Scientist: Let's start with a tyrosine. It sits in a loop of the target, and HC and LC both press against it. The target is a serine/threonine protein kinase from Mycobacteriales, possibly just one domain of it, and the binder is an antibody Fv. Residues are counted straight along each chain as shown.

Target: MPSPSAVPPPPDTDHHIPADADRQGFLSYPGARCNYTNPAVVIARTADSALVICETGVGRFYYRGVGLQNGLSVEIDDPVQSGASFIATNNGVQYSVSPRALLITQGSSVLSNEPMLEYWSG

Starting binder, HC then LC: VH: QVQLVQSGAEVKKPGSSVKVSCKASGGTFSNYIISWVRQAPGQGLEWMGGINIRFDLTNYAQKFQGRVTITADESTSTAYMELSSLRSEDTAVYYCARMPEPDEKPTEHIDVWGQGTLVTVSS VL: AIRMTQSPSSVSASVGDRVTITCRASQGISDDLAWYQQKPGRAPKLLISTASTLQSGVPSRFSGGGSGRGFTLTISSLQLEDFATYYCQQNFDSTPTFGQGTKVEIK

Computed backbone of the complex, before any changes:
Amino acid sequence: MPSPSAVPPPPDTDHHIPADADRQGFLSYPGARCNYTNPAVVIARTADSALVICETGVGRFYYRGVGLQNGLSVEIDDPVQSGASFIATNNGVQYSVSPRALLITQGSSVLSNEPMLEYWSG
Amino acid sequence: QVQLVQSGAEVKKPGSSVKVSCKASGGTFSNYIISWVRQAPGQGLEWMGGINIRFDLTNYAQKFQGRVTITADESTSTAYMELSSLRSEDTAVYYCARMPEPDEKPTEHIDVWGQGTLVTVSS
Amino acid sequence: AIRMTQSPSSVSASVGDRVTITCRASQGISDDLAWYQQKPGRAPKLLISTASTLQSGVPSRFSGGGSGRGFTLTISSLQLEDFATYYCQQNFDSTPTFGQGTKVEIK
């Protein structure tokens, strides 16, 4: 019998773009892809959501996300970068994207706390 | 003010290639997103592809995938579109353009177009 | 690719007429829709971005509306300089597409 080999997991900084995505986002979810030739700076998926953070040619960011169960999409201009996180606000609803989770809040109410299943940042 | 100036008209034989240049002035070239749009005589506008110069990211319309190559040279502030395996239906005016992005806030001079380059493909 | 279908293909109109052009997408594109004006022998010019946002310097007689799959461009009182061909373009995905165009002609 071959001995099991202890190979350390790759560092987080070596993670790859998700297999069903390219530099602009998810191939199967138009609402989770960047427009034109804008690259994604974040490509992320939870059990319930797929999303990208995109960068325009003039250096502005925008958020695009789609709900995987209901197909509803949102596009939010000018998310604010805070460390490794992006915070996009639409009509009082805040979408906080971090390597660990998509956190959706309204005021003090947590509307969704979705652990990341896949997360890539450029 | 940003300006785009294209190379002159060309006459080509079927099966050859054409490379159209698009020289930018004004603004910072590395921040440009340049699209290539063509228009056959009496026909509508057709997006061929584009390049994000800052990130060196290109996209092509499926119709032109494999025949079109879009590049940029930052040292000369010039974008290029090369179309190979030319046929008579490729006769068109070819435009380069900085087109507005969907999330770009409206500002003066948001879209900028070159003057167009007529490419005639004749037997 | 997302197909954009314009109607009508052409319209004959007089100065002062109200002209409405429609554009329909083959799938939902949110409000990621632009309108361009093109006169013969000239490059296109952006009129409206994000379905309804007038660009600087475009006369207020132009307006855009719609979202999802159905969009309109309206010229409330046609002027001589408005006789041109009008194109919609989706920029929702990474490969923008134009409608086939609507030619507005003098009656």

Colleague: That tyrosine is Y36. Around it the target offers a mix: P30 and P39 are greasy, Q24, N35 and T37 are polar, R23, R33, R60 and R64 are positive, and E55, E75 and D77 are negative. Keep one caution in mind: nothing here has been measured in a lab. A model computes the structures, and its view of each interface also decides whether a change counts as better or worse.

Scientist: Then take LC S94->N, in CDR-L3. In the starting design, S94 lies near target Q24, R33, C34, N35 and Y36 but makes little real contact. What is the effect on affinity for the target?

Colleague: No discernible effect is predicted, so the parent stays as it is. N94 does hydrogen-bond to target Q24 and packs against Q24 and Y36, and HC H109 now touches target V58. One small polar side chain replaces another, and the extra contacts don't seem to add up to a gain.

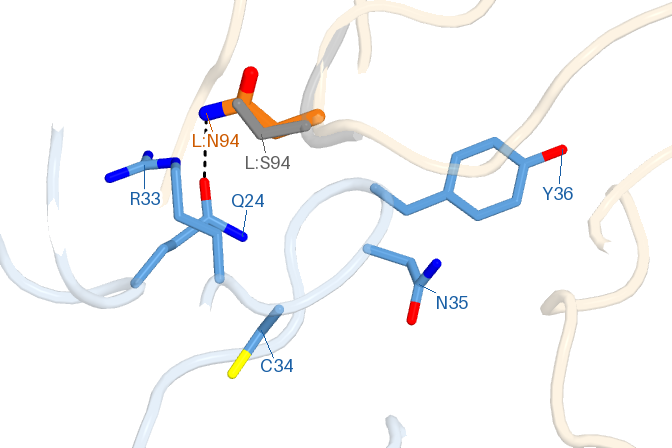
LC S94->N near target Q24, R33, C34, N35 and Y36, with the old side chain in gray, the new one in orange and the target in blue. The close-ups each come from a single predicted structure, whose polar contacts are dashed; the discussion ignores those that don't recur across predictions.

Scientist: Next is HC P100->G, in CDR-H3. The backbone of P100 hydrogen-bonds to target Y36. Is this design predicted to strengthen or weaken binding?

Colleague: Neither; predicted binding stays about the same, and the parent is unchanged. G100 has no steady contact with the target, so the hydrogen bond to Y36 is gone. Since so little changes, that bond is probably not essential. Y36 has many other partners.

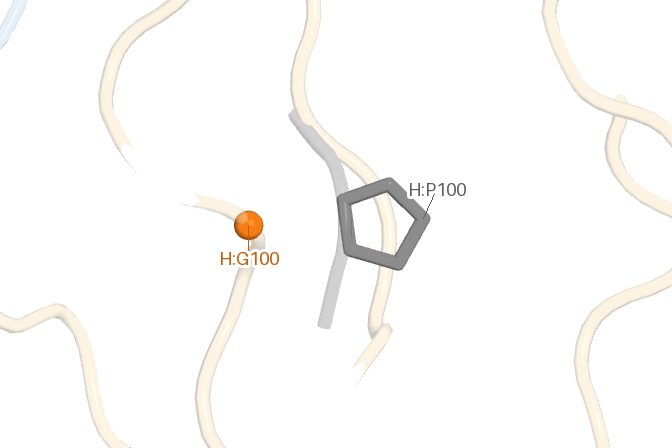
HC P100->G, with the old binder laid onto the new pose and no target residue close enough to be drawn.

Scientist: Now HC L57->Q, in CDR-H2. L57 packs against target R23, Q24, T37 and P39. Does the glutamine design outperform the parent?

Colleague: No, it is predicted to underperform by a wide margin, so L57 stays. The model can't place Q57 against the target with any confidence, so there are no new contacts to read. A likely reason is that glutamine puts a polar group where a greasy side chain was packing, notably against P39.

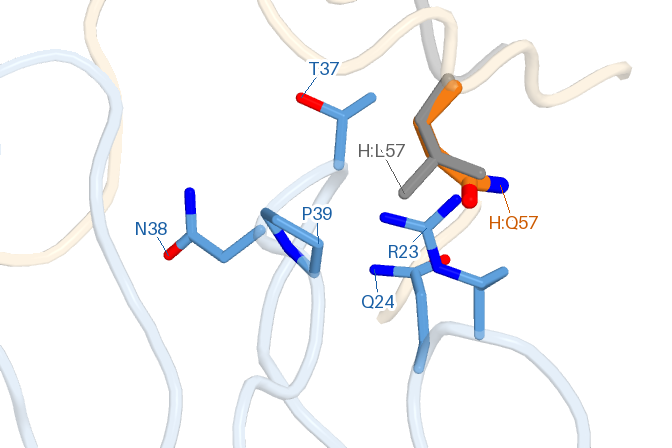
HC L57->Q near target R23, Q24, T37, N38 and P39.

Scientist: If we make LC D32->Y in CDR-L1, do we lose affinity? D32 forms a salt bridge with target R64, but it also sits close to E75, which carries the same negative charge.

Colleague: No, predicted affinity is kept, though not improved, and the parent carries on with D32. Y32 hydrogen-bonds to target E75 and packs on it. Elsewhere, LC N91 stops packing on Y36, and the backbone of LC F92 loses its hydrogen bond to N35. It looks like a trade: the salt bridge goes, but so does the clash of like charges.

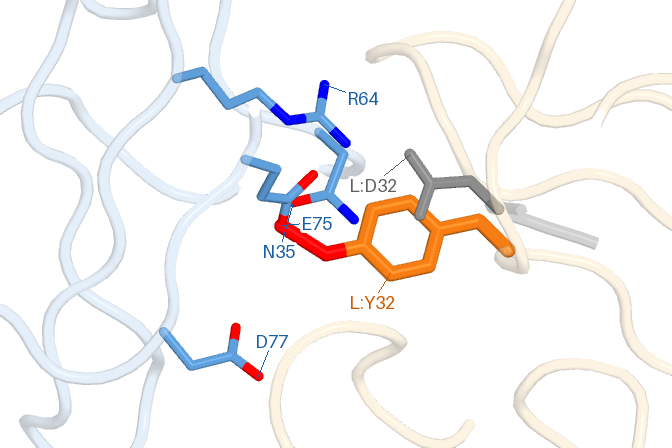
LC D32->Y near target N35, R64, E75 and D77.

Scientist: On to LC F92->Y, in CDR-L3. F92 packs on target P30 and R64, and its backbone hydrogen-bonds to N35 and R64. What happens to affinity?

Colleague: It is predicted to increase, so this design becomes the parent. Y92 keeps all of those contacts, and its side chain adds a hydrogen bond to the backbone of target G31. The ring stays and a hydroxyl is added, which probably explains the gain.

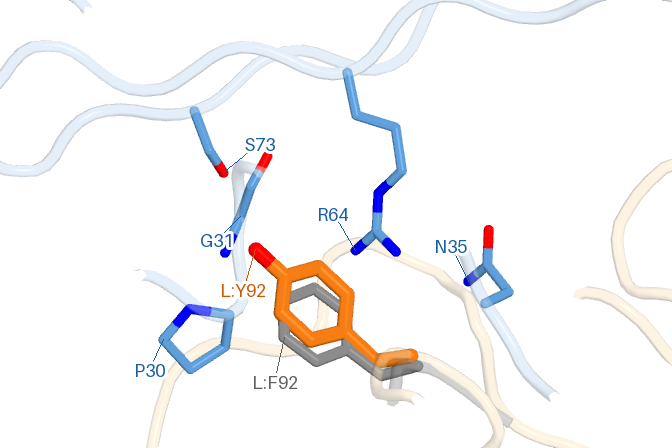
LC F92->Y near target P30, G31, N35, R64 and S73.

Scientist: With Y92 in the parent, go back to position 94 and try LC S94->I. The serine still makes little contact with target Q24, R33, C34, N35 and Y36. Is binding predicted to strengthen or weaken?

Colleague: To weaken, and by a lot, so the change is dropped. I94 does pack on target Q24 and R33, and HC D103 now touches Y62. More contact doesn't help here, perhaps because a bulky greasy side chain suits these polar and charged neighbors poorly.

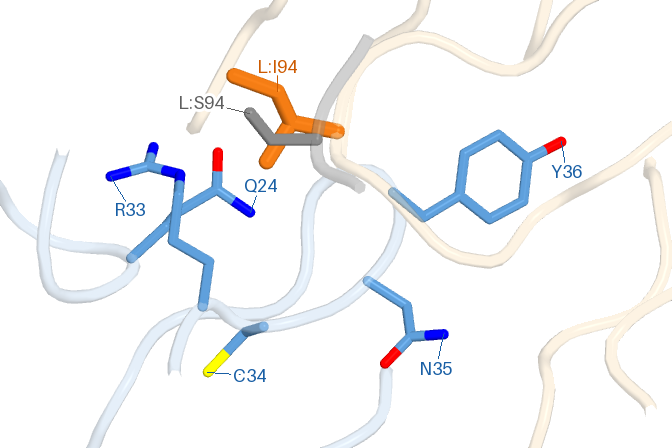
LC S94->I near target Q24, R33, C34, N35 and Y36.

Scientist: HC I33->R, then, in CDR-H1. I33 packs on target Y36. Does the arginine design do better than the parent?

Colleague: No, the two are predicted to perform alike, and the parent keeps I33. R33 gives up the packing on Y36 and hydrogen-bonds to target N38 instead, while HC E101 loses its packing on T56. The new polar contact may roughly pay for the lost packing.

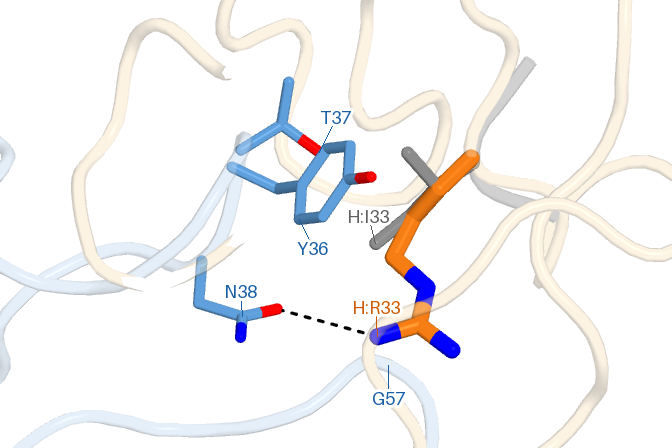
HC I33->R near target Y36, T37, N38 and G57.

Scientist: Position 94 again, this time LC S94->T. It starts from the same serine, near Q24, R33, C34, N35 and Y36 but hardly in contact. Do we lose affinity?

Colleague: No, we are predicted to gain it, and this design is the new parent, carrying LC Y92 and T94. T94 packs on target Q24. Threonine adds a little bulk and keeps a hydroxyl, a combination that seems to suit this polar spot.

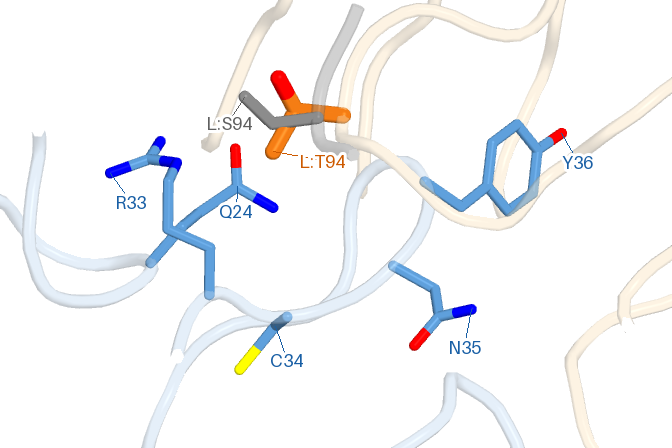
LC S94->T near target Q24, R33, C34, N35 and Y36.

Scientist: Would a larger side chain with a hydroxyl do the same job? Take LC T94->Y, where T94 packs on target Q24. What is the effect on affinity?

Colleague: Affinity is predicted to fall sharply, so T94 stays. The model finds no binding pose it trusts for Y94, which leaves no contacts to interpret. Size is the likely problem, since tyrosine has the hydroxyl but is far bulkier than threonine.

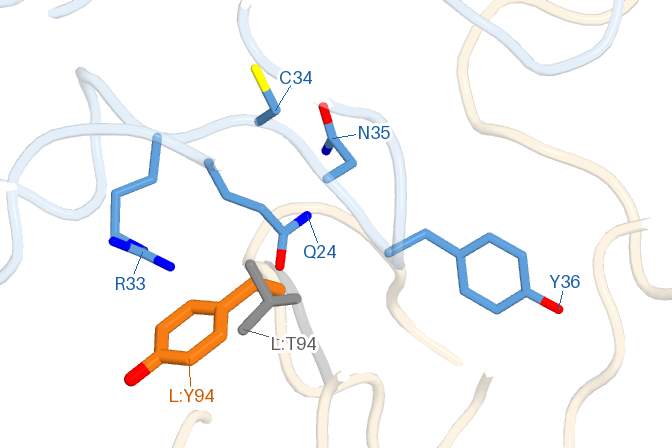
LC T94->Y near target Q24, R33, C34, N35 and Y36.

Scientist: Next door is LC D93->N, also in CDR-L3. D93 pairs with target Y36, backbone to backbone. Is the asparagine design predicted to bind more strongly or more weakly?

Colleague: More weakly, so the parent keeps D93. N93 holds the same backbone pairing with Y36. Other contacts shift: HC E104 now packs on target V58, while HC N52 loses its packing on T37 and HC D103 its packing on D77. The change removes a negative charge, but the contacts don't show why that should matter.

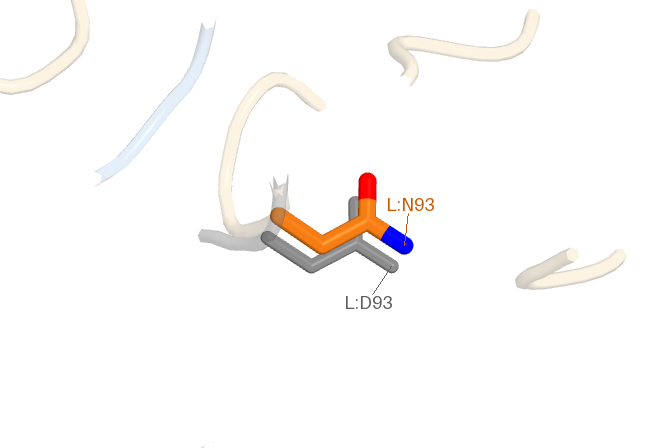
LC D93->N, with no target residue close enough to be drawn.

Scientist: Consider LC S30->K, in CDR-L1. S30 sits near target E75 without properly engaging it. Does a lysine there outperform the parent?

Colleague: No, it is predicted to underperform badly, and S30 stays. K30 does form a salt bridge with target E75, as opposite charges should. Yet HC N52 again loses its packing on T37, and HC D103 its packing on D77. Those small losses hardly account for so large a drop, so the cause stays open.

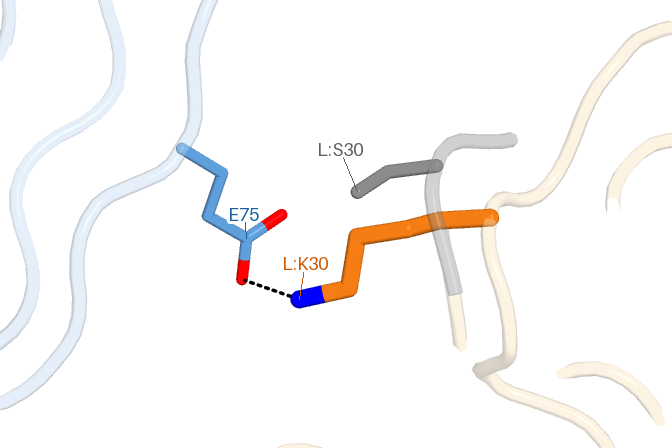
LC S30->K near target E75.

Scientist: Once more at position 94: LC T94->V. The two side chains are close in size, and T94 packs on target Q24. Does affinity suffer?

Colleague: Yes, predicted affinity falls, though less severely than with tyrosine, and T94 stays. V94 packs on Q24 just as threonine does. What it lacks is the hydroxyl, so polarity probably matters here as well as size.

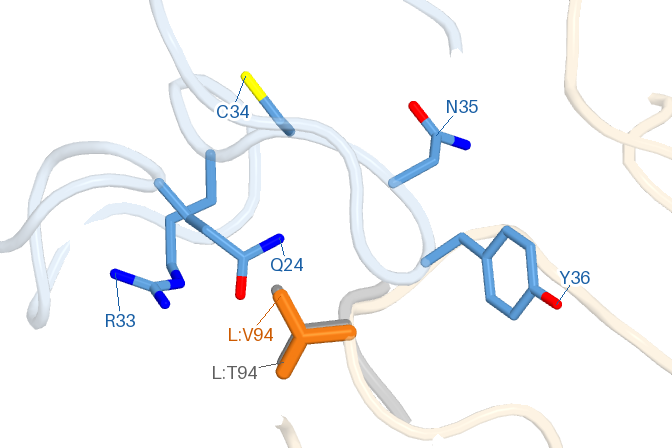
LC T94->V near target Q24, R33, C34, N35 and Y36.

Scientist: Now HC S35->V, in CDR-H1. S35 hydrogen-bonds to target Y36. What does valine do to affinity?

Colleague: It is predicted to lower it greatly, so the parent keeps S35. V35 has no steady contact with the target. HC I33 also stops packing on Y36 and G57, and HC E101 on Y36. Two contacts appear, HC R54 with the backbone of G57 and LC N91 with Y36, but they don't make up for it. Valine's side chain can't hydrogen-bond, which probably costs the hold on Y36.

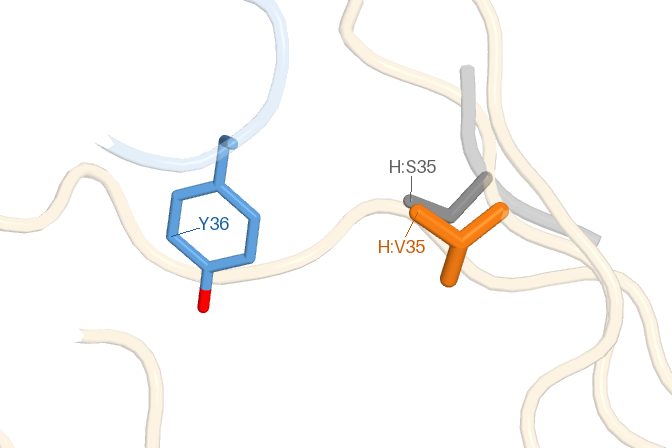
HC S35->V near target Y36.

Scientist: And HC I33->A, in the same loop? In the current parent, I33 packs on target Y36 and G57. Is binding predicted to strengthen or weaken?

Colleague: To strengthen, so this design becomes the parent. A33 still packs on Y36 but no longer on G57. HC W47, a framework residue, now packs on Y36, and the side chain of HC R54 hydrogen-bonds to the backbone of G57. One bond is lost, from the side chain of HC N52 to the backbone of T37. The smaller side chain may leave room for W47 to reach the tyrosine.

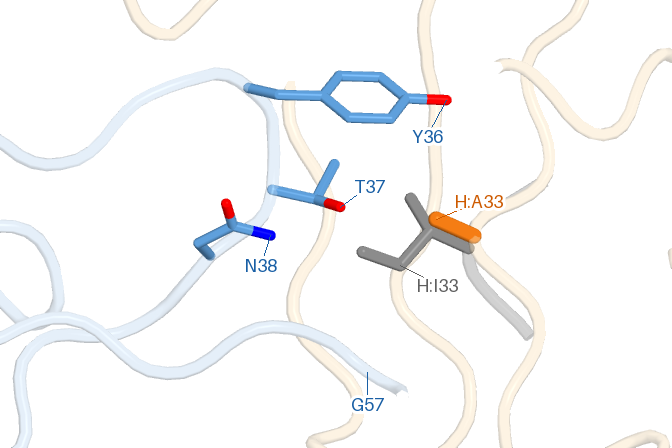
HC I33->A near target Y36, T37, N38 and G57.

Scientist: So where does that leave the best design?

Colleague: The last parent is the best overall. It differs from the start by LC F92->Y, LC S94->T and HC I33->A, and it is predicted to bind far better than the starting design.

Final binder, HC then LC: VH: QVQLVQSGAEVKKPGSSVKVSCKASGGTFSNYAISWVRQAPGQGLEWMGGINIRFDLTNYAQKFQGRVTITADESTSTAYMELSSLRSEDTAVYYCARMPEPDEKPTEHIDVWGQGTLVTVSS VL: AIRMTQSPSSVSASVGDRVTITCRASQGISDDLAWYQQKPGRAPKLLISTASTLQSGVPSRFSGGGSGRGFTLTISSLQLEDFATYYCQQNYDTTPTFGQGTKVEIK

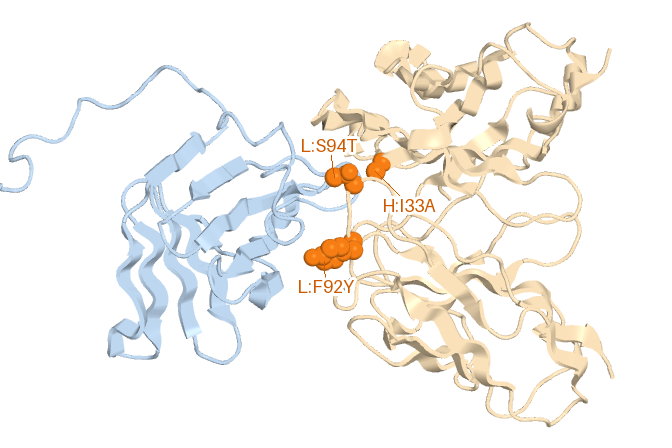
The whole final complex, with the target in pale blue, the binder in pale orange and the side chains that differ from the start as orange spheres.

Scientist: What does this target want from a binder, then?

Colleague: Above all, the predictions favor surrounding Y36 from both chains. On HC, they favor a serine at 35 that can hydrogen-bond to it, and a small alanine at 33. Arginine at 33 merely broke even, and against an earlier parent. HC 57 wants a greasy side chain such as leucine, packed along R23, Q24, T37 and P39; glutamine fares badly there.

Scientist: And on LC?

Colleague: Position 92 favors an aromatic ring with a hydroxyl, beside P30, G31 and R64. Position 94, next to Q24, favors something small and polar. Threonine does best, serine and asparagine are about level with each other, and valine, isoleucine and tyrosine all lose ground. Keep D93 and S30 too, though the contacts don't explain why.

Scientist: Where is there freedom, and what should be avoided?

Colleague: HC P100 and LC D32 each tolerate the one change tried. In the final model, HC R54 pairs with E55 and HC D103 with R60, so opposite charges look sensible there, but no change tests either one. Avoid bulk or grease at LC 94, and don't count on an added salt bridge to help, as LC K30 shows. All of this is what the model favors; whether any of these designs really binds is unknown.